The surface that this binder covers on actin-related protein 2/3 complex subunit 5 is mostly helical, with aliphatic and aromatic side chains lying among polar ones. Every structure and effect described here comes from computational prediction rather than measurement.

Target sequence: MLRAFHAALRNSPVNTKNQAVKERAQGVVLKVLTNFKSSEIEQAVQSLDRNGIDLLMKYIYKGFEKPTENSSAVLLQWHEKALAVGGLGSIIRVLTARKTV

Starting binder sequence: GLSLEDKIEIAKELLEEFEKELKGDEDSKKKLSFVGIVAAILVKADDMSREELRKKIKKYGKEFGISPKFVDKVIEKFFKLIERR

This is the structural model for those sequences.
Amino acid sequence: MLRAFHAALRNSPVNTKNQAVKERAQGVVLKVLTNFKSSEIEQAVQSLDRNGIDLLMKYIYKGFEKPTENSSAVLLQWHEKALAVGGLGSIIRVLTARKTV
Amino acid sequence: GLSLEDKIEIAKELLEEFEKELKGDEDSKKKLSFVGIVAAILVKADDMSREELRKKIKKYGKEFGISPKFVDKVIEKFFKLIERR
Repeated sequence: MLRAFHAALRNSPVNTKNQAVKERAQGVVLKVLTNFKSSEIEQAVQSLDRNGIDLLMKYIYKGFEKPTENSSAVLLQWHEKALAVGGLGSIIRVLTARKTV
Repeated sequence: GLSLEDKIEIAKELLEEFEKELKGDEDSKKKLSFVGIVAAILVKADDMSREELRKKIKKYGKEFGISPKFVDKVIEKFFKLIERR
């Protein structure tokens, strides 16, 4: 799980305008996030540096905009752990970011 | 309507106010995460009416299991901050 998580974030297409590529990446990330057990989320979040936290938060907020079946509950768990590490600043940076996922 | 800069300032004020209020609350992270979603709704809203915003905020509150009393509190402070602009 952790290797798939890091690989999904590492390959994030933040420098492209191609929406099909971005939506495919979003789908991969969401699938990876939903495959974690709730007990594993904190460790996964703590394995990220600041750029990783900010990238994760971007995917979480995008997922809130386009919810799938039961994705909101999973994304909330991830948001709680990411917020604990990144603070309010991580939310503000997502809301003001020029480069999006 | 509100400028993007106004929306970001309102989002900051909302988050900071609730972070302070929720200090020591046992559900503080869950509740603050909900406030973050409310802030995101504001920043990304495109010509949403107040009724549309209220309905969307309540929908997320229900999905996240946030008590209706706290949801209403967030909505009240949210619109008060908007009105000051």

Initially, binder helix 1 lies against target Leu88, Ile91, Ile92 and Thr96. Helix 2 runs past target His79 toward Tyr61 and Glu65, and helix 3 meets target Phe64, Ser72 and Leu76. Each candidate carries mutations in the binder and is compared with the best design so far.

I41L/K44F/K56R is predicted to stabilize the complex greatly. In helix 2, binder Lys44 had formed a salt bridge with target Glu65; Phe44 instead packs against target Tyr61, Val94 and Leu95. In helix 3, Arg56 hydrogen-bonds to the backbone of target Phe64 and Glu65 and meets Pro67, where lysine had no steady partner. Binder Leu41 only grazes the target. Burial of the ring and the new hydrogen bonds may both help, and all three mutations are carried forward.

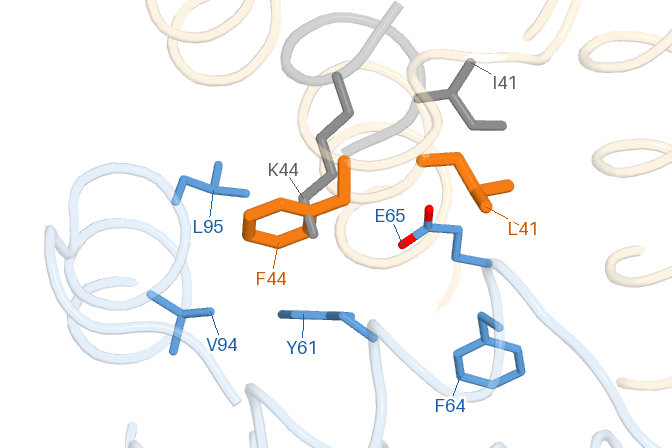
K44F and I41L near target Tyr61, Glu65, Val94 and Leu95, with old side chains gray, new ones orange and target residues blue. These views use one predicted model apiece and draw its polar contacts as dashes; only those that persist from model to model count as bonds in the text.

With A39H/K59D/F64G, the modelled interface deteriorates sharply. Binder His39 gains packing on target Leu95, but Asp59 loses a faint contact with target Ser72, and Gly64 has no side chain to cover target Leu76. Binder Phe44 also leaves target Val94 and Leu95. Lost hydrophobic packing is a plausible cause.

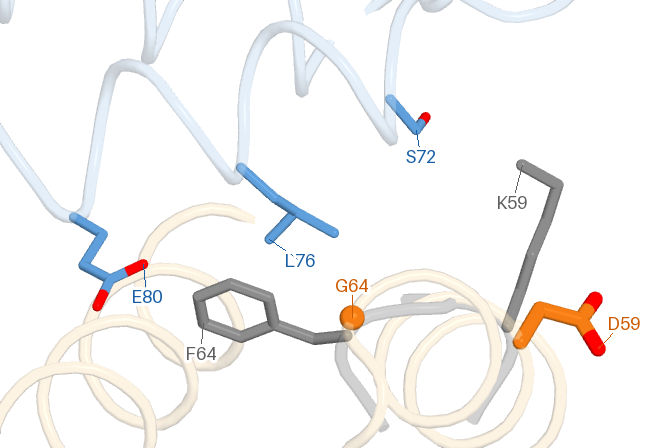
F64G and K59D near target Ser72, Leu76 and Glu80.

A40L/R56E is computed to be highly unfavorable. No reliable binding arrangement emerges, so only the old contacts offer clues. Binder Ala40 sat against target Tyr61, where leucine may not fit, and glutamate cannot donate the hydrogen bonds that Arg56 made.

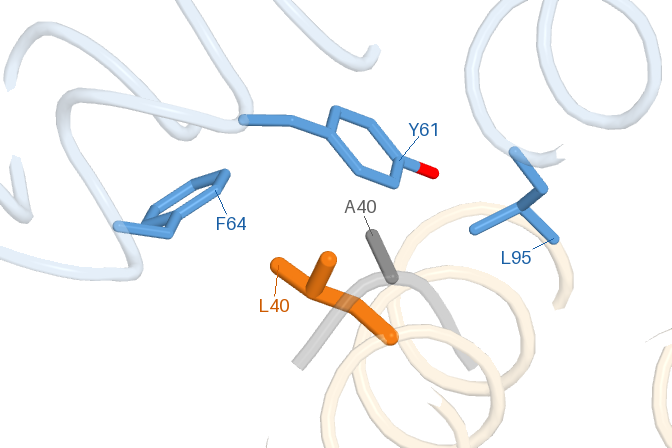
A40L near target Tyr61, Phe64 and Leu95.

S33Q/A45W is expected to reduce affinity substantially. In helix 2, Gln33 keeps serine's hydrogen bond to target His79 and also reaches Leu76, Glu80 and Leu83. Trp45, in a binder loop, finds no steady partner, while binder Leu32 and Tyr60 each lose a contact. The contacts do not readily explain so large a setback.

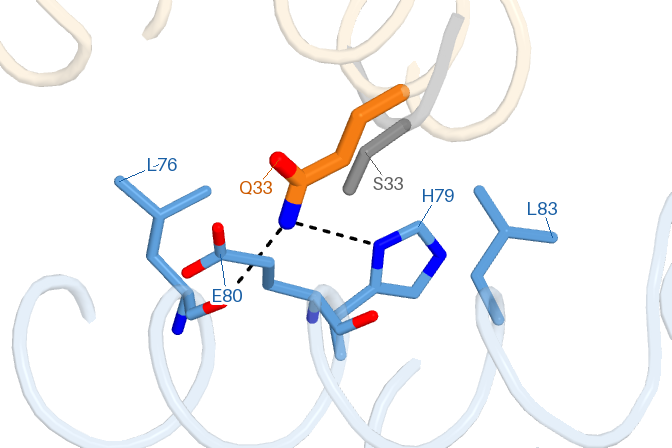
S33Q near target Leu76, His79, Glu80 and Leu83.

E19Y/R56L leaves the modelled interface about as good as before and is not adopted. Binder Tyr19 rests on target Leu88, as glutamate did. Leu56 still meets target Pro67 but gives up the backbone hydrogen bonds, which suggests that they are dispensable or that small packing gains elsewhere compensate.

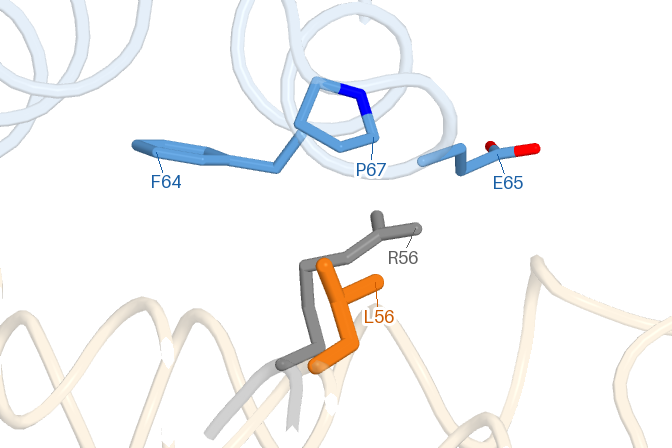
R56L near target Phe64, Glu65 and Pro67.

I8L/F44R is predicted to destabilize the complex severely. Binder Leu8 adds a contact with target Leu95. Arg44 restores the salt bridge to target Glu65 but abandons Tyr61, Val94 and Leu95, and binder Arg56 loses its backbone bonds. An exposed ion pair appears to be a poor substitute for aromatic packing here.

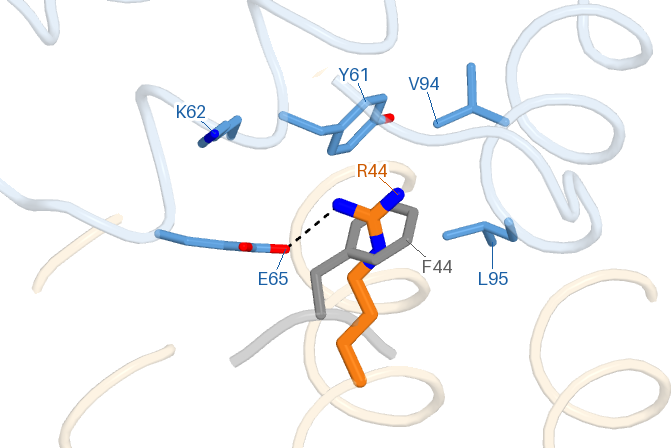
F44R near target Tyr61, Glu65, Val94 and Leu95.

For I37D/A39I, the computed effect is strongly unfavorable, and the binder's placement becomes uncertain. Binder Ile37 had packed against target Phe64 and His79, and burying a carboxylate there would probably be costly. Added bulk at binder position 39, beside target Leu95, could also contribute.

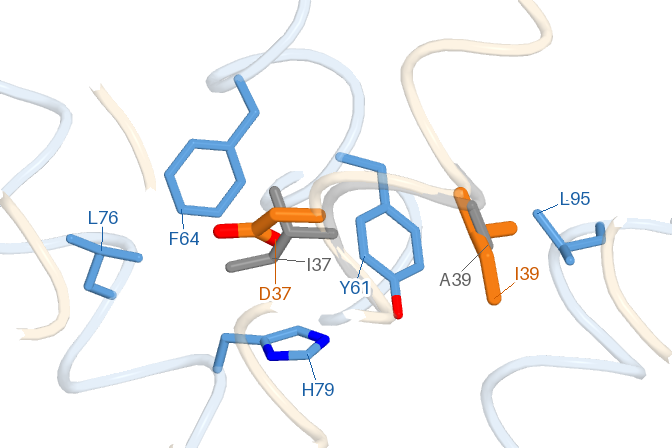
I37D and A39I, laid onto the earlier design's pose, near target Tyr61, Phe64, His79 and Leu95.

The modelled interface deteriorates greatly with A11L/R56L/F64Q. Binder Leu11 reaches target Ile91, Leu56 again keeps only target Pro67, and Gln64 puts a polar side chain against target Leu76. Since R56L was tolerated earlier, suspicion falls on crowding at binder position 11 or loss of the ring at 64.

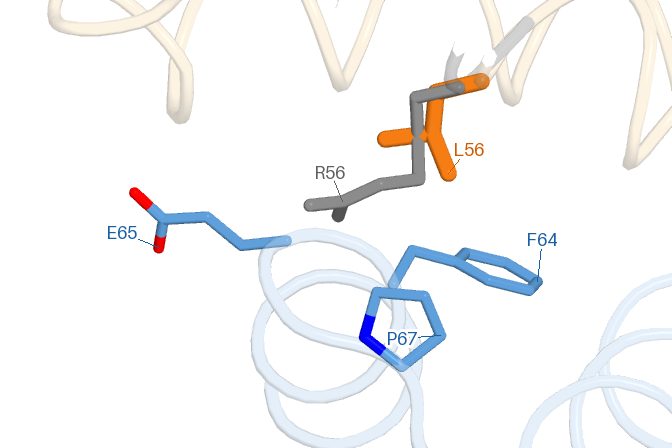
R56L near target Phe64, Glu65 and Pro67.

A40L/L41T is expected to reduce affinity markedly. Binder Leu40 still meets target Tyr61, but Phe44 loses target Tyr61 and Val94, and Thr41 makes no steady contact. The larger residue at 40 may displace the ring one helical turn away.

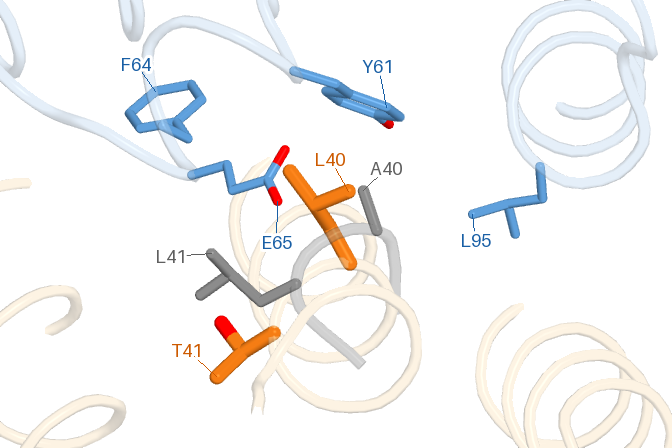
A40L and L41T near target Tyr61, Phe64, Glu65 and Leu95.

L15V/R50L is computed to be favorable. In helix 1, Val15 packs on target Ile91 and Ile92, where leucine met only Ile91. Binder Ala11 settles onto target Leu95 and Leu32 moves from target Leu88 to Leu83, although helix 3 loses some packing. The shorter side chain may seat helix 1 better, but an indirect effect from binder position 50, outside the interface, remains possible. Both mutations join the best design so far.

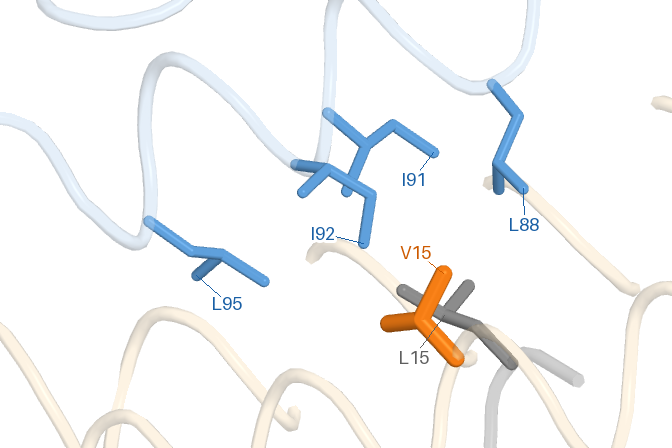
L15V near target Leu88, Ile91, Ile92 and Leu95.

V15D/A45W/Y60F is predicted to be strongly destabilizing, and no dependable model of the complex results. Binder Asp15 would bring charge to target Ile91 and Ile92, while Phe60 lacks the hydroxyl that bonded to the backbone of target Phe64. Either could matter, as could the bulky tryptophan in the loop.

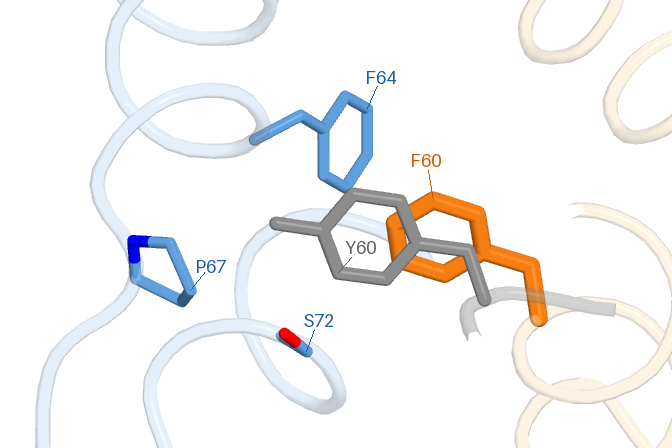
Y60F near target Phe64, Pro67 and Ser72.

G36S/K58R is computed to be essentially neutral and is set aside. In helix 2, Ser36 hydrogen-bonds to target Tyr61 and His79 and packs on Ile91, while binder position 58 stays out of contact. Lost packing by binder Val15 and Leu41 may offset the new bonds.

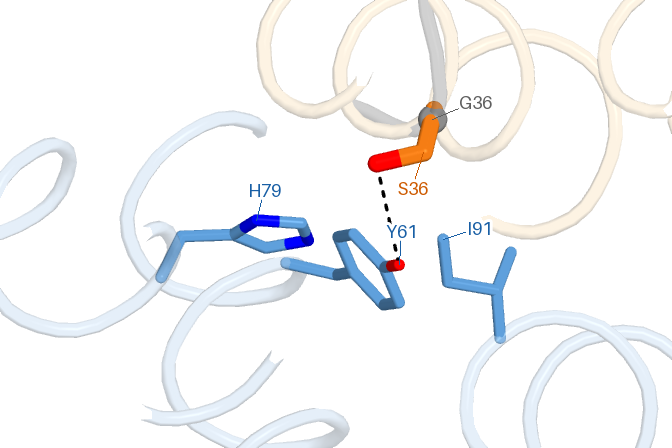
G36S near target Tyr61, His79 and Ile91.

With L4E/E16V/E19L, all in helix 1, the modelled interface deteriorates. Binder Leu19 keeps the contact with target Leu88, Val16 loses a light touch on target Leu88 and Ile92, and position 4 remains unengaged. Binder Lys12 also leaves target Ile92, but these modest changes give no clear explanation.

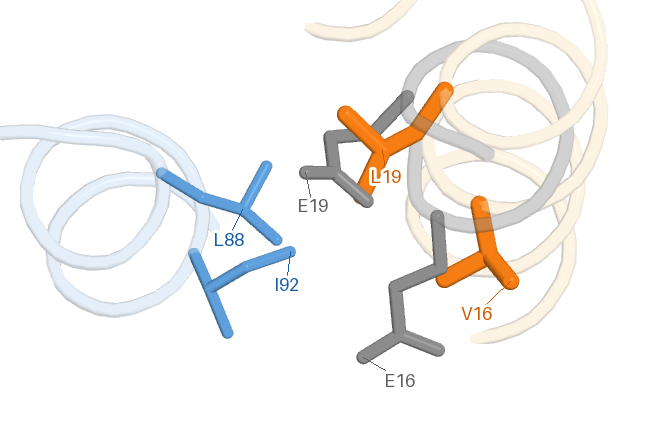
E19L and E16V near target Leu88 and Ile92.

I8V/S33A is expected to reduce affinity. Binder Val8 skims target Leu95 and Thr96 just as isoleucine did, whereas Ala33 cannot hydrogen-bond to target His79. Removing that hydroxyl is the likelier cause.

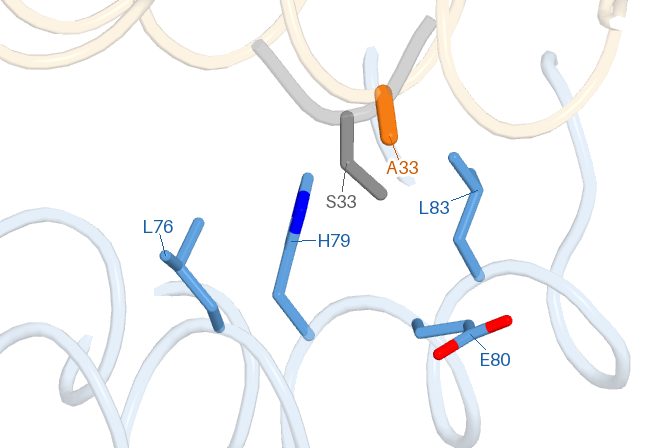
S33A near target Leu76, His79, Glu80 and Leu83.

I8Y/L41M is computed to be unfavorable. Binder Tyr8 packs more fully on target Leu95 and Thr96, but Ala11 loses target Leu95 and Met41 fails to keep leucine's contacts with target Phe64 and Glu65. One Arg56 hydrogen bond also goes, so the binder's losses may outweigh its gain.

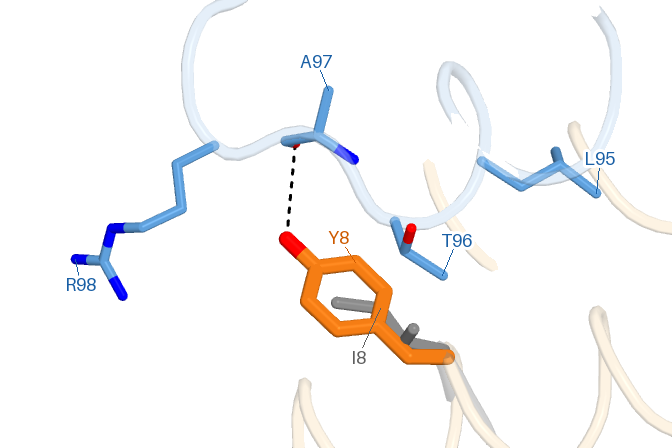
I8Y near target Leu95, Thr96 and Arg98.

A11Y/F64L is predicted to destabilize the complex heavily, leaving the binding geometry unresolved. Binder Ala11 lay against target Leu95, probably with little room for tyrosine. At binder position 64, leucine may not reproduce the ring's packing on target Phe64 and Leu76.

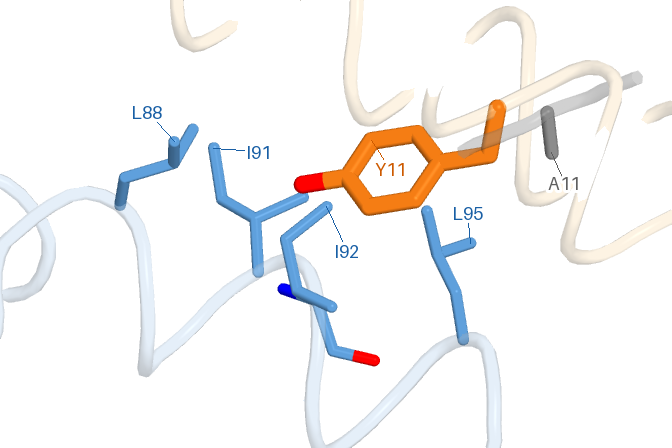
A11Y, laid onto the earlier design's pose, near target Ile91, Ile92 and Leu95.

A40V/R56Q makes the modelled interface deteriorate steeply. Binder Val40 adds target Leu95 to its contacts, but Ile37 loses target Tyr61, and Gln56 forms neither of arginine's backbone bonds. Because those bonds were lost without net harm once before, bulk at binder position 40 is the stronger suspect.

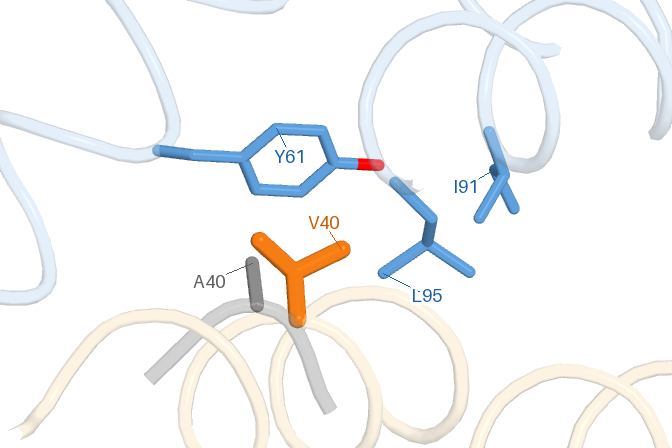
A40V near target Tyr61, Ile91 and Leu95.

K12E/F64I is expected to reduce affinity greatly. Binder Glu12 keeps target Ile92 but loses Thr96, and Ile64 keeps target Leu76 but loses Phe64. Hydrophobicity alone may be insufficient at binder position 64, although the charge reversal could share the blame.

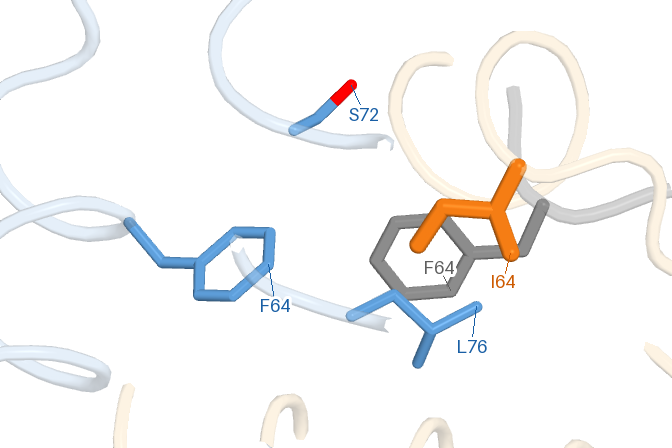
F64I near target Phe64, Ser72 and Leu76.

I8L/A40Q is computed to be very unfavorable. Binder Leu8 packs on target Leu95, and Gln40 on target Tyr61 and Leu95, while binder Phe44 loses target Tyr61 and Leu41 loses target Phe64. Again, a larger residue at 40 seems to push its neighbors out of place.

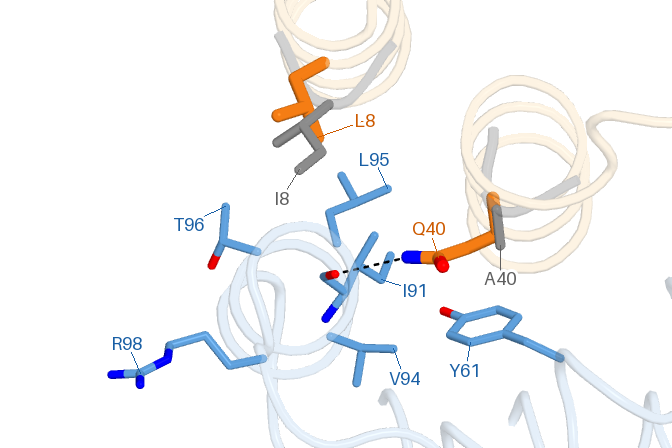
A40Q and I8L near target Tyr61, Val94, Leu95 and Thr96.

The best design overall combines L15V, I41L, K44F, R50L and K56R. Its interface is modelled with confidence and is predicted to be far better than that of the starting binder.

Final binder sequence: GLSLEDKIEIAKELVEEFEKELKGDEDSKKKLSFVGIVAALLVFADDMSLEELRKRIKKYGKEFGISPKFVDKVIEKFFKLIERR

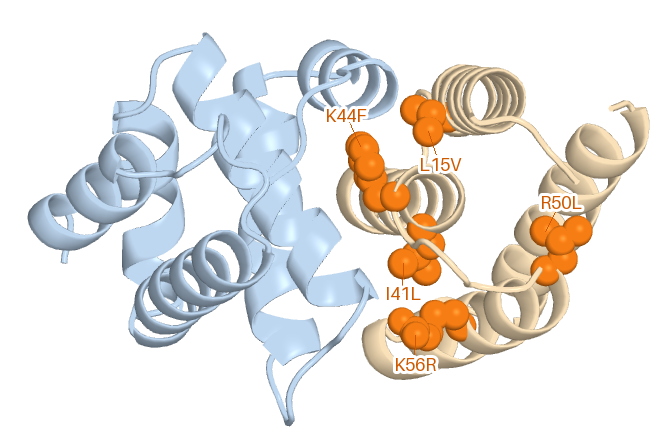
The final complex, with the target pale blue, the binder pale orange and side chains that differ from the start as orange spheres.

The predictions favor a close hydrophobic fit to this target, though mutations always came in groups and individual roles are inferred. Binder position 44 is best served by an aromatic ring against target Tyr61, Val94 and Leu95. Binder Ile37, Leu41 and Phe64 surround target Phe64, and every candidate replacing any of them fares worse. A compact valine at binder position 15 suits target Ile91 and Ile92, and alanine is favored at 11 and 40.

Among polar contacts, the models favor binder Ser33 for target His79, and Tyr60 and Arg56 for the backbone around target Phe64, although the arginine appears replaceable. They argue against acidic residues at binder positions 15 and 37, basic ones at 44, tryptophan at 45, and added bulk at 11 or 40, even when that bulk makes new contacts.